# Side-chain replacements in a nanobody designed against TetD

## Starting design

The starting design was a 122-residue nanobody (VHH) modelled against the transposon Tn10 TetD protein of Escherichia coli. All structures and binding outcomes were computed, and none was measured.

Target sequence: MYIEQHSRYQNKANNIQLEYDDRQFHTTVIKDVLLWIEHNLDQSLLLDDVANKAGYTKWYFQRLFKKVTGVTLASYIRARRLTKAAVELRLTKKTILEIALKYQFDSQQSFTRRFKYIFKVTPSYYRRNKLWELEAMH

Starting nanobody sequence: EVQLVESGGGVVQPGRSLRLSCAASGFTIELAYMHWVRQAPGKGLEWIGNIGIDGSTKYNPSLKSLVTISRDDSTNTLYLQMNSLRAEDTAIYYCARSFDGLGWDFSLFDSWGKGTLVTVSS

Numbering is sequential along each chain and follows no antibody scheme.

The nanobody sat against a largely helical surface. In CDR1, F27 rested on target T69, T28 shared a backbone hydrogen bond with target V68, E30 formed a salt bridge with target K31, and L31 lay among target T27, I30, K31, L34 and V68. Framework V2 touched target G70.

In CDR3, R97 hydrogen-bonded to the backbone of target T69, while F99 met target V71 and Y76 and bonded through its backbone to target R80. Binder D100 and L102 touched target T83, binder W104 met target L134, and binder D105 and L108 lay against target F119. Binder S107 hydrogen-bonded to the backbone of target I118.

Each variant was compared with its parent, the best design at that point.

## W104M and F106W

Following W104M and F106W, the target was predicted to be bound about as well as by the parent, which was retained. Methionine kept the contact with target L134 and added packing and a backbone hydrogen bond with target E133. Neither aromatic residue at binder position 106 had a steady partner, and binder D105 and S107 lost their contacts, perhaps offsetting the gains.

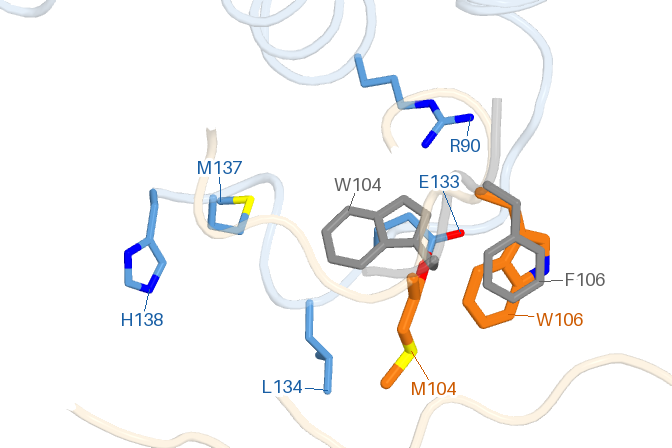
W104M and F106W, with old side chains gray, new ones orange, and target R90, E133, L134, M137 and H138 blue. The close-ups each come from a single predicted structure, whose polar contacts are dashed; only those that persist from model to model count as bonds in the text.

## S107W

S107W left the nanobody an about equally good predicted binder and was not kept. Tryptophan exchanged serine's hydrogen bond for one to the backbone of target F119 and spread across target F119, L131, W132 and L134 to A136. The pose shifted, and the broader contact brought no evident benefit.

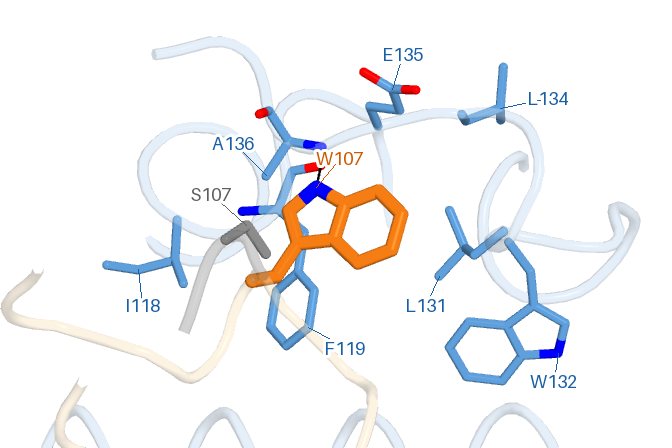
S107W with target I118, F119, L131, W132 and L134 to A136.

## W104I and S107L

W104I with S107L probably rendered the nanobody less potent than the parent in modelled binding, and the pair was dropped. Isoleucine met target E133 and M137 instead of L134. Leucine rested on target F119 but lacked the hydroxyl to bond with target I118. Other variants lost that bond harmlessly, so the cause remained unclear.

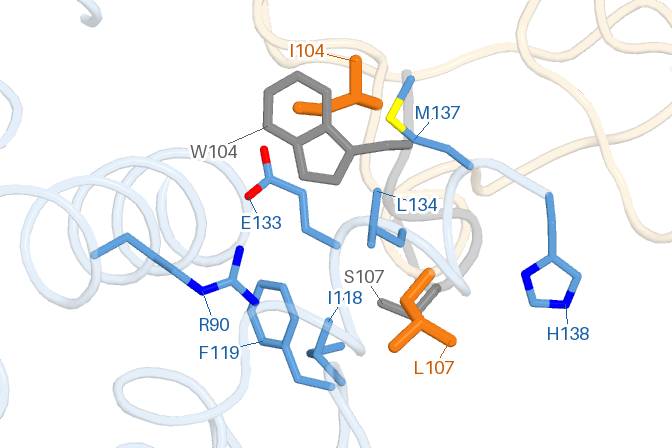
W104I and S107L with target I118, F119, E133, L134 and M137.

## D100H

With D100H, computed binding held steady, and the parent stood. Histidine touched target T83 as aspartate had, while nearby binder L102 reached target V87. A negative charge at this CDR3 position therefore seemed dispensable in the starting design.

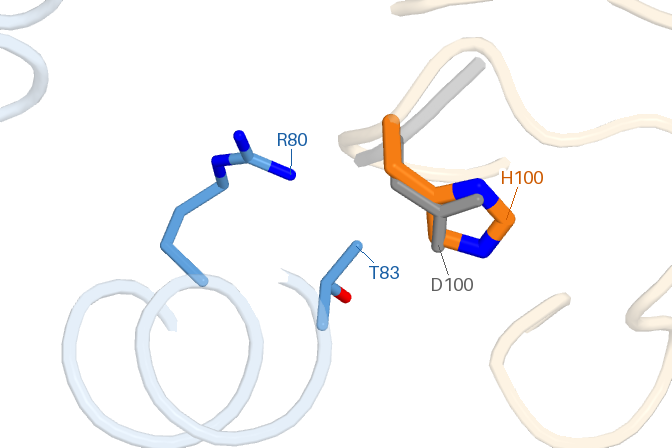
D100H with target R80 and T83.

## D110Y

D110Y rendered the nanobody less potent in predicted binding and was discarded. Both side chains at this CDR3 position only grazed target V71, so the ring found no substantial new partner. Binder F99 gained packing against target A79 and R80, while binder L31, D105 and S107 lost contacts. An indirect effect on the loop was possible, but the contacts did not settle it.

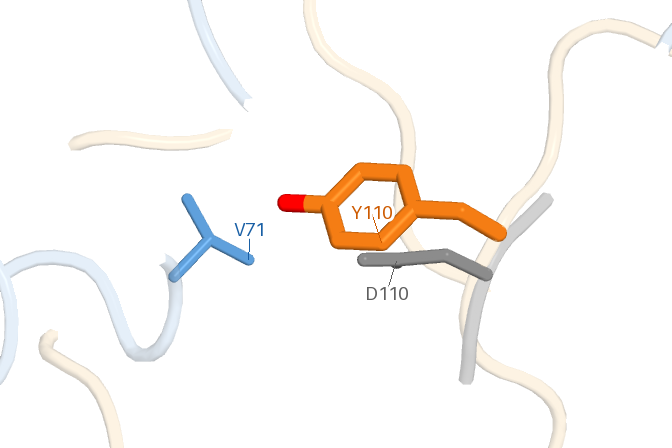
D110Y with target V71.

## E30T and S107L

Following E30T and S107L, the target was expected to be bound worse than by the parent, so neither was kept. Short, neutral threonine gave up the salt bridge to target K31 and merely brushed target T27. Leucine traded the bond to target I118 for contact with target F119 and A136, and the pose moved. Losing the charge pair was a plausible cost, although neither replacement was tested alone.

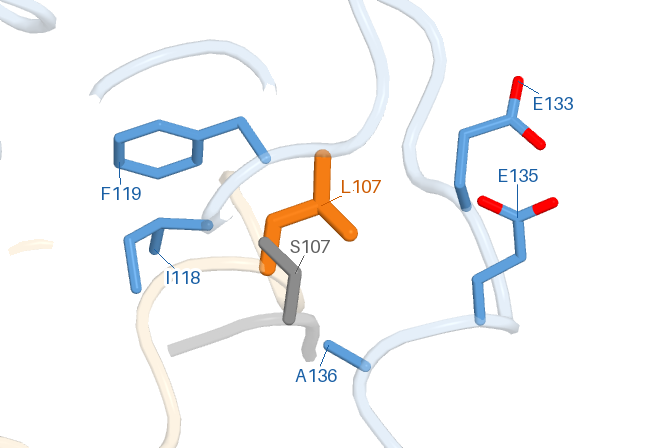
S107L with target I118, F119, E133, E135 and A136.

## W104F and S107Y

W104F and S107Y left predicted binding about equal to that of the parent, which remained in place. Phenylalanine touched target E133, A136 and M137 as well as L134, and tyrosine leaned on target K120 instead of bonding to target I118. Extra contact with the target's C-terminal stretch again seemed to count for little.

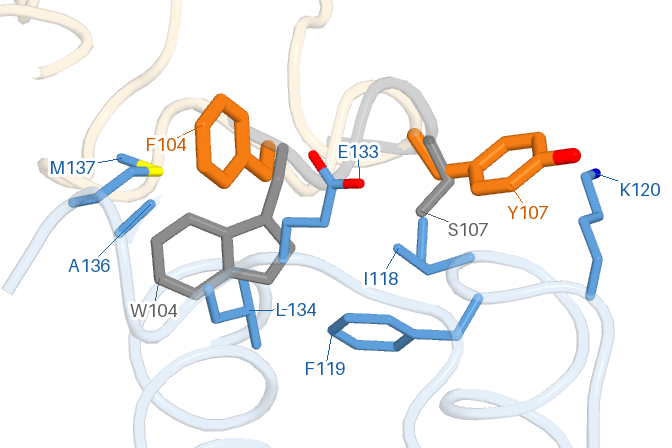
W104F and S107Y with target I118, K120, E133, L134, A136 and M137.

## T28Y

Relative to the parent, T28Y rendered the nanobody far more potent in predicted binding, and this variant became the parent. Tyrosine preserved threonine's backbone hydrogen bond with target V68 and added packing against target R23 and V68.

Its neighbours also rearranged. Binder E30 moved its salt bridge from target K31 to R23 and hydrogen-bonded to target T27, while framework N76 bonded to target R23. An aromatic ring offers a broad face to arginine's long side chain, so tyrosine may have held target R23 where these polar partners could reach it.

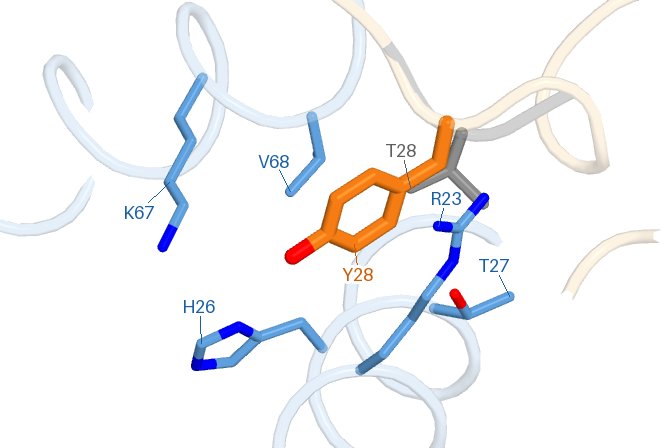
T28Y with target R23, H26, T27, K67 and V68.

## F106I

With F106I, modelled binding held steady versus the new parent, and the replacement was not adopted. Isoleucine touched target A136, whereas phenylalanine had lacked a stable contact. Framework G44 and L45 gained backbone bonds to target H138 and M137, respectively, but a chain end may be too mobile to reward such pairing.

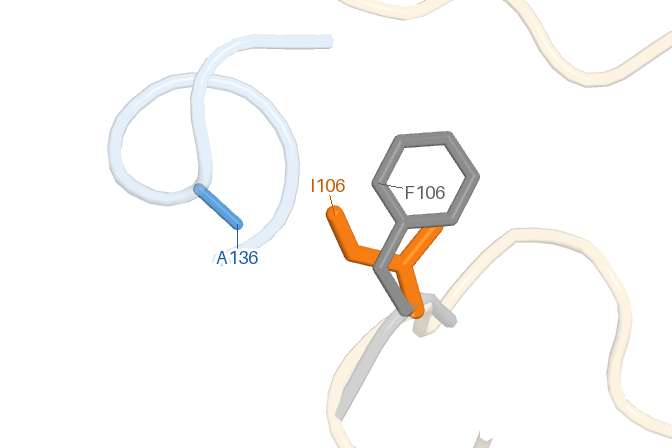
F106I with target A136.

## Y28L

Y28L rendered the nanobody less potent in computed binding, so tyrosine stayed. Leucine maintained the packing and backbone bond with target V68 but no longer reached target R23. The hydrogen bonds from binder E30 to target T27 and binder N76 to target R23 also disappeared, suggesting that hydrophobicity alone could not support this polar network.

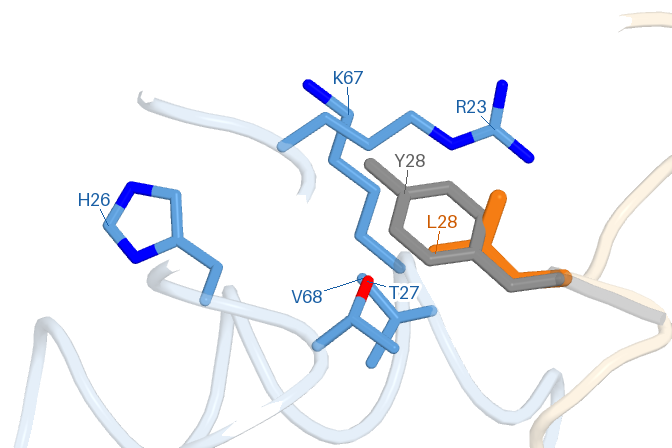
Y28L with target R23, H26, T27, K67 and V68.

## F27Y

Following F27Y, the target was predicted to be bound about as well as by the parent, which was kept. Either ring at this CDR1 position rested on target T69. The added hydroxyl found no hydrogen-bond partner on the target, consistent with the ring doing the work.

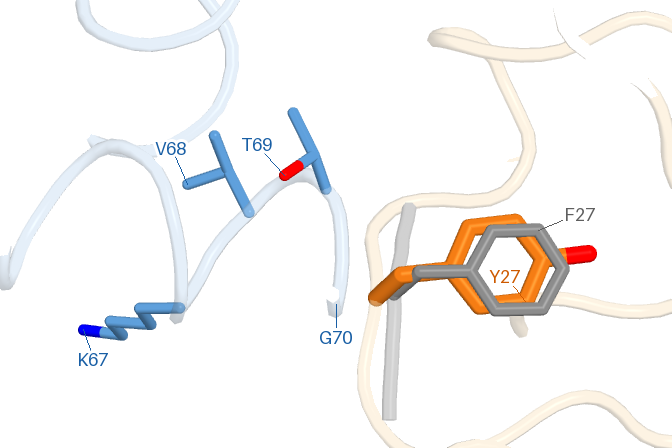
F27Y with target K67, V68, T69 and G70.

## Y28L and D105E

Y28L with D105E left the nanobody a weaker predicted binder, and both were set aside. Glutamate retained aspartate's hydrogen bond to target Y126 and lay against target F119 and Y126 instead of W132. Leucine this time touched both target R23 and V68 and kept the backbone bond. Its earlier result alone made Y28L the likelier cause, and D105E did not rescue it.

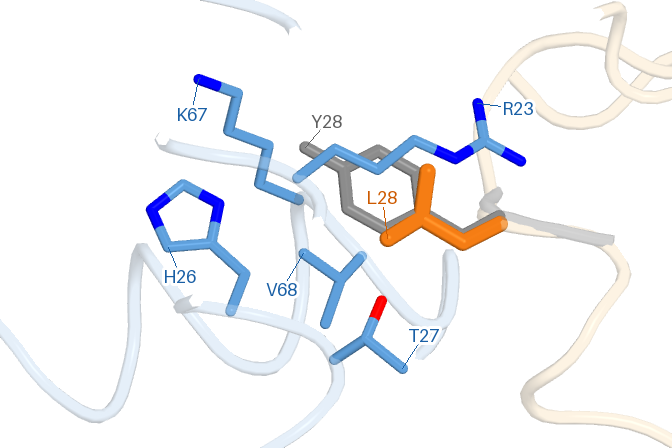
Y28L with target R23, H26, T27, K67 and V68.

## W104H and L108F

W104H with L108F rendered the nanobody slightly more potent than the parent in modelled binding, and both were carried forward. Tryptophan had covered target E135, A136 and M137, whereas histidine only skimmed target L134. Phenylalanine kept leucine's contacts with target T83 and F119 and extended to target A86 and V87. The ring may have filled this mostly nonpolar helical patch more completely, but no variant separated the two replacements.

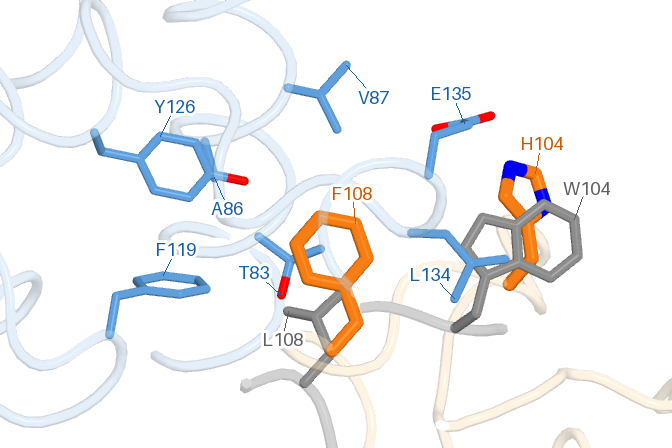
L108F and W104H with target T83, A86, V87, F119, L134 and E135.

## Y28N

With Y28N, predicted binding deteriorated versus the parent, and the variant was dropped. Asparagine kept the interactions with target V68 and hydrogen-bonded to target T27 but lost touch with target R23. Binder E30 lost its salt bridge to target R23 and its bond to target T27, and the backbone of framework D73 released target R23. A small polar residue apparently could not replace the ring's support.

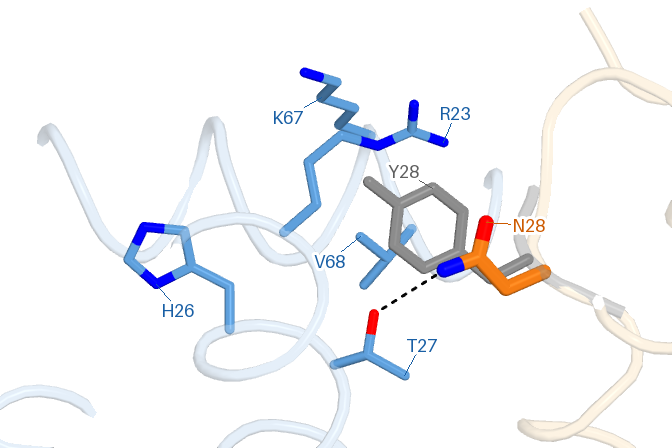
Y28N with target R23, H26, T27, K67 and V68.

## Y28F

Y28F rendered the nanobody less potent in computed binding and was not kept. Phenylalanine reproduced tyrosine's contacts with target R23 and V68, yet the pose shifted. In CDR3, D100 lost a salt bridge with target R80, and F108 withdrew from target A86 and V87. The tyrosine hydroxyl therefore seemed to matter, although no direct hydrogen bond to the target explained why.

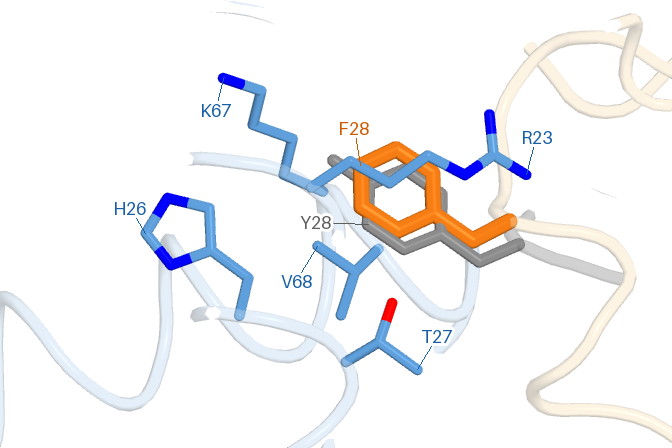
Y28F with target R23, H26, T27, K67 and V68.

## F99W

Following F99W, the target was predicted to be bound slightly better than by the parent, and the replacement was adopted. In the parent, phenylalanine had rested only on target Y76, whereas the larger indole also reached target L34, T69 and R80. Binder G26 gained a backbone hydrogen bond with target G70. Tryptophan may have seated the nanobody more snugly by spanning neighbouring helices.

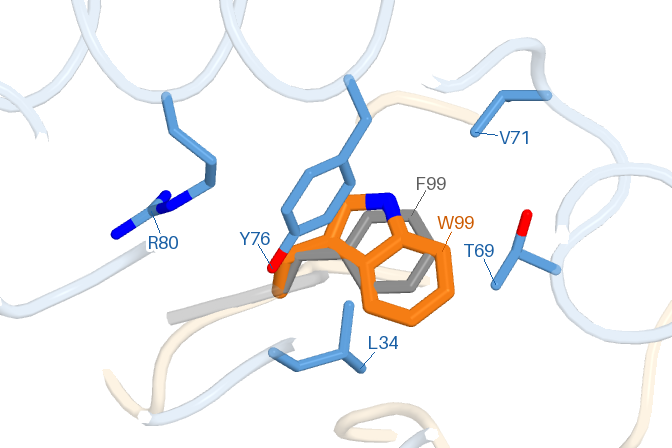
F99W with target L34, T69, V71, Y76 and R80.

## Final design

The best design overall combined T28Y, F99W, W104H and L108F. Its predicted binding was far better than that of the starting design, and its interface was modelled with confidence.

Final nanobody sequence: EVQLVESGGGVVQPGRSLRLSCAASGFYIELAYMHWVRQAPGKGLEWIGNIGIDGSTKYNPSLKSLVTISRDDSTNTLYLQMNSLRAEDTAIYYCARSWDGLGHDFSFFDSWGKGTLVTVSS

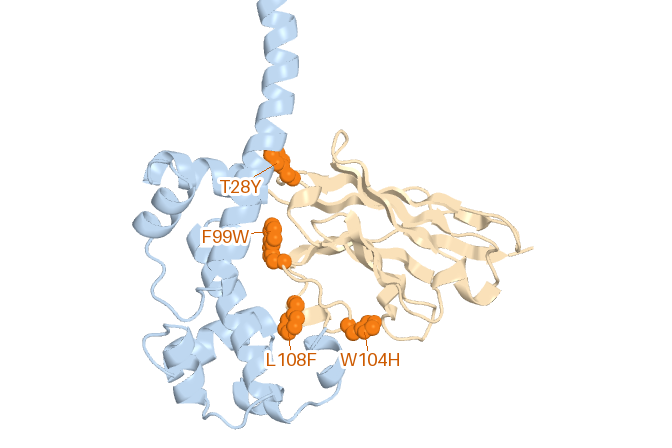
The final complex, with the target pale blue, the binder pale orange and the side chains that differ from the start as orange spheres.

## What TetD wants from a binder

Above all, the predictions favored tyrosine at binder position 28, lying against target R23 and V68, with binder E30, D73 and N76 as polar partners for that arginine. Around it, they retained an aromatic ring at binder position 27, a nonpolar L31, and hydrogen bonds to the target backbone from V68 to G70.

In CDR3, they slightly favored tryptophan at position 99, between target L34, T69, Y76 and R80. They also slightly favored phenylalanine at position 108, against target T83, A86, V87 and F119, though it was tested only alongside histidine at position 104.

The predictions argued against threonine, leucine, asparagine or even phenylalanine at binder position 28, and against tyrosine at 110. They also disfavored S107L paired with E30T, and probably with W104I. Extra contacts from binder positions 104, 106 and 107 to the target's C-terminal stretch brought no predicted gain, whereas every improvement included a larger aromatic side chain set against the target's helices.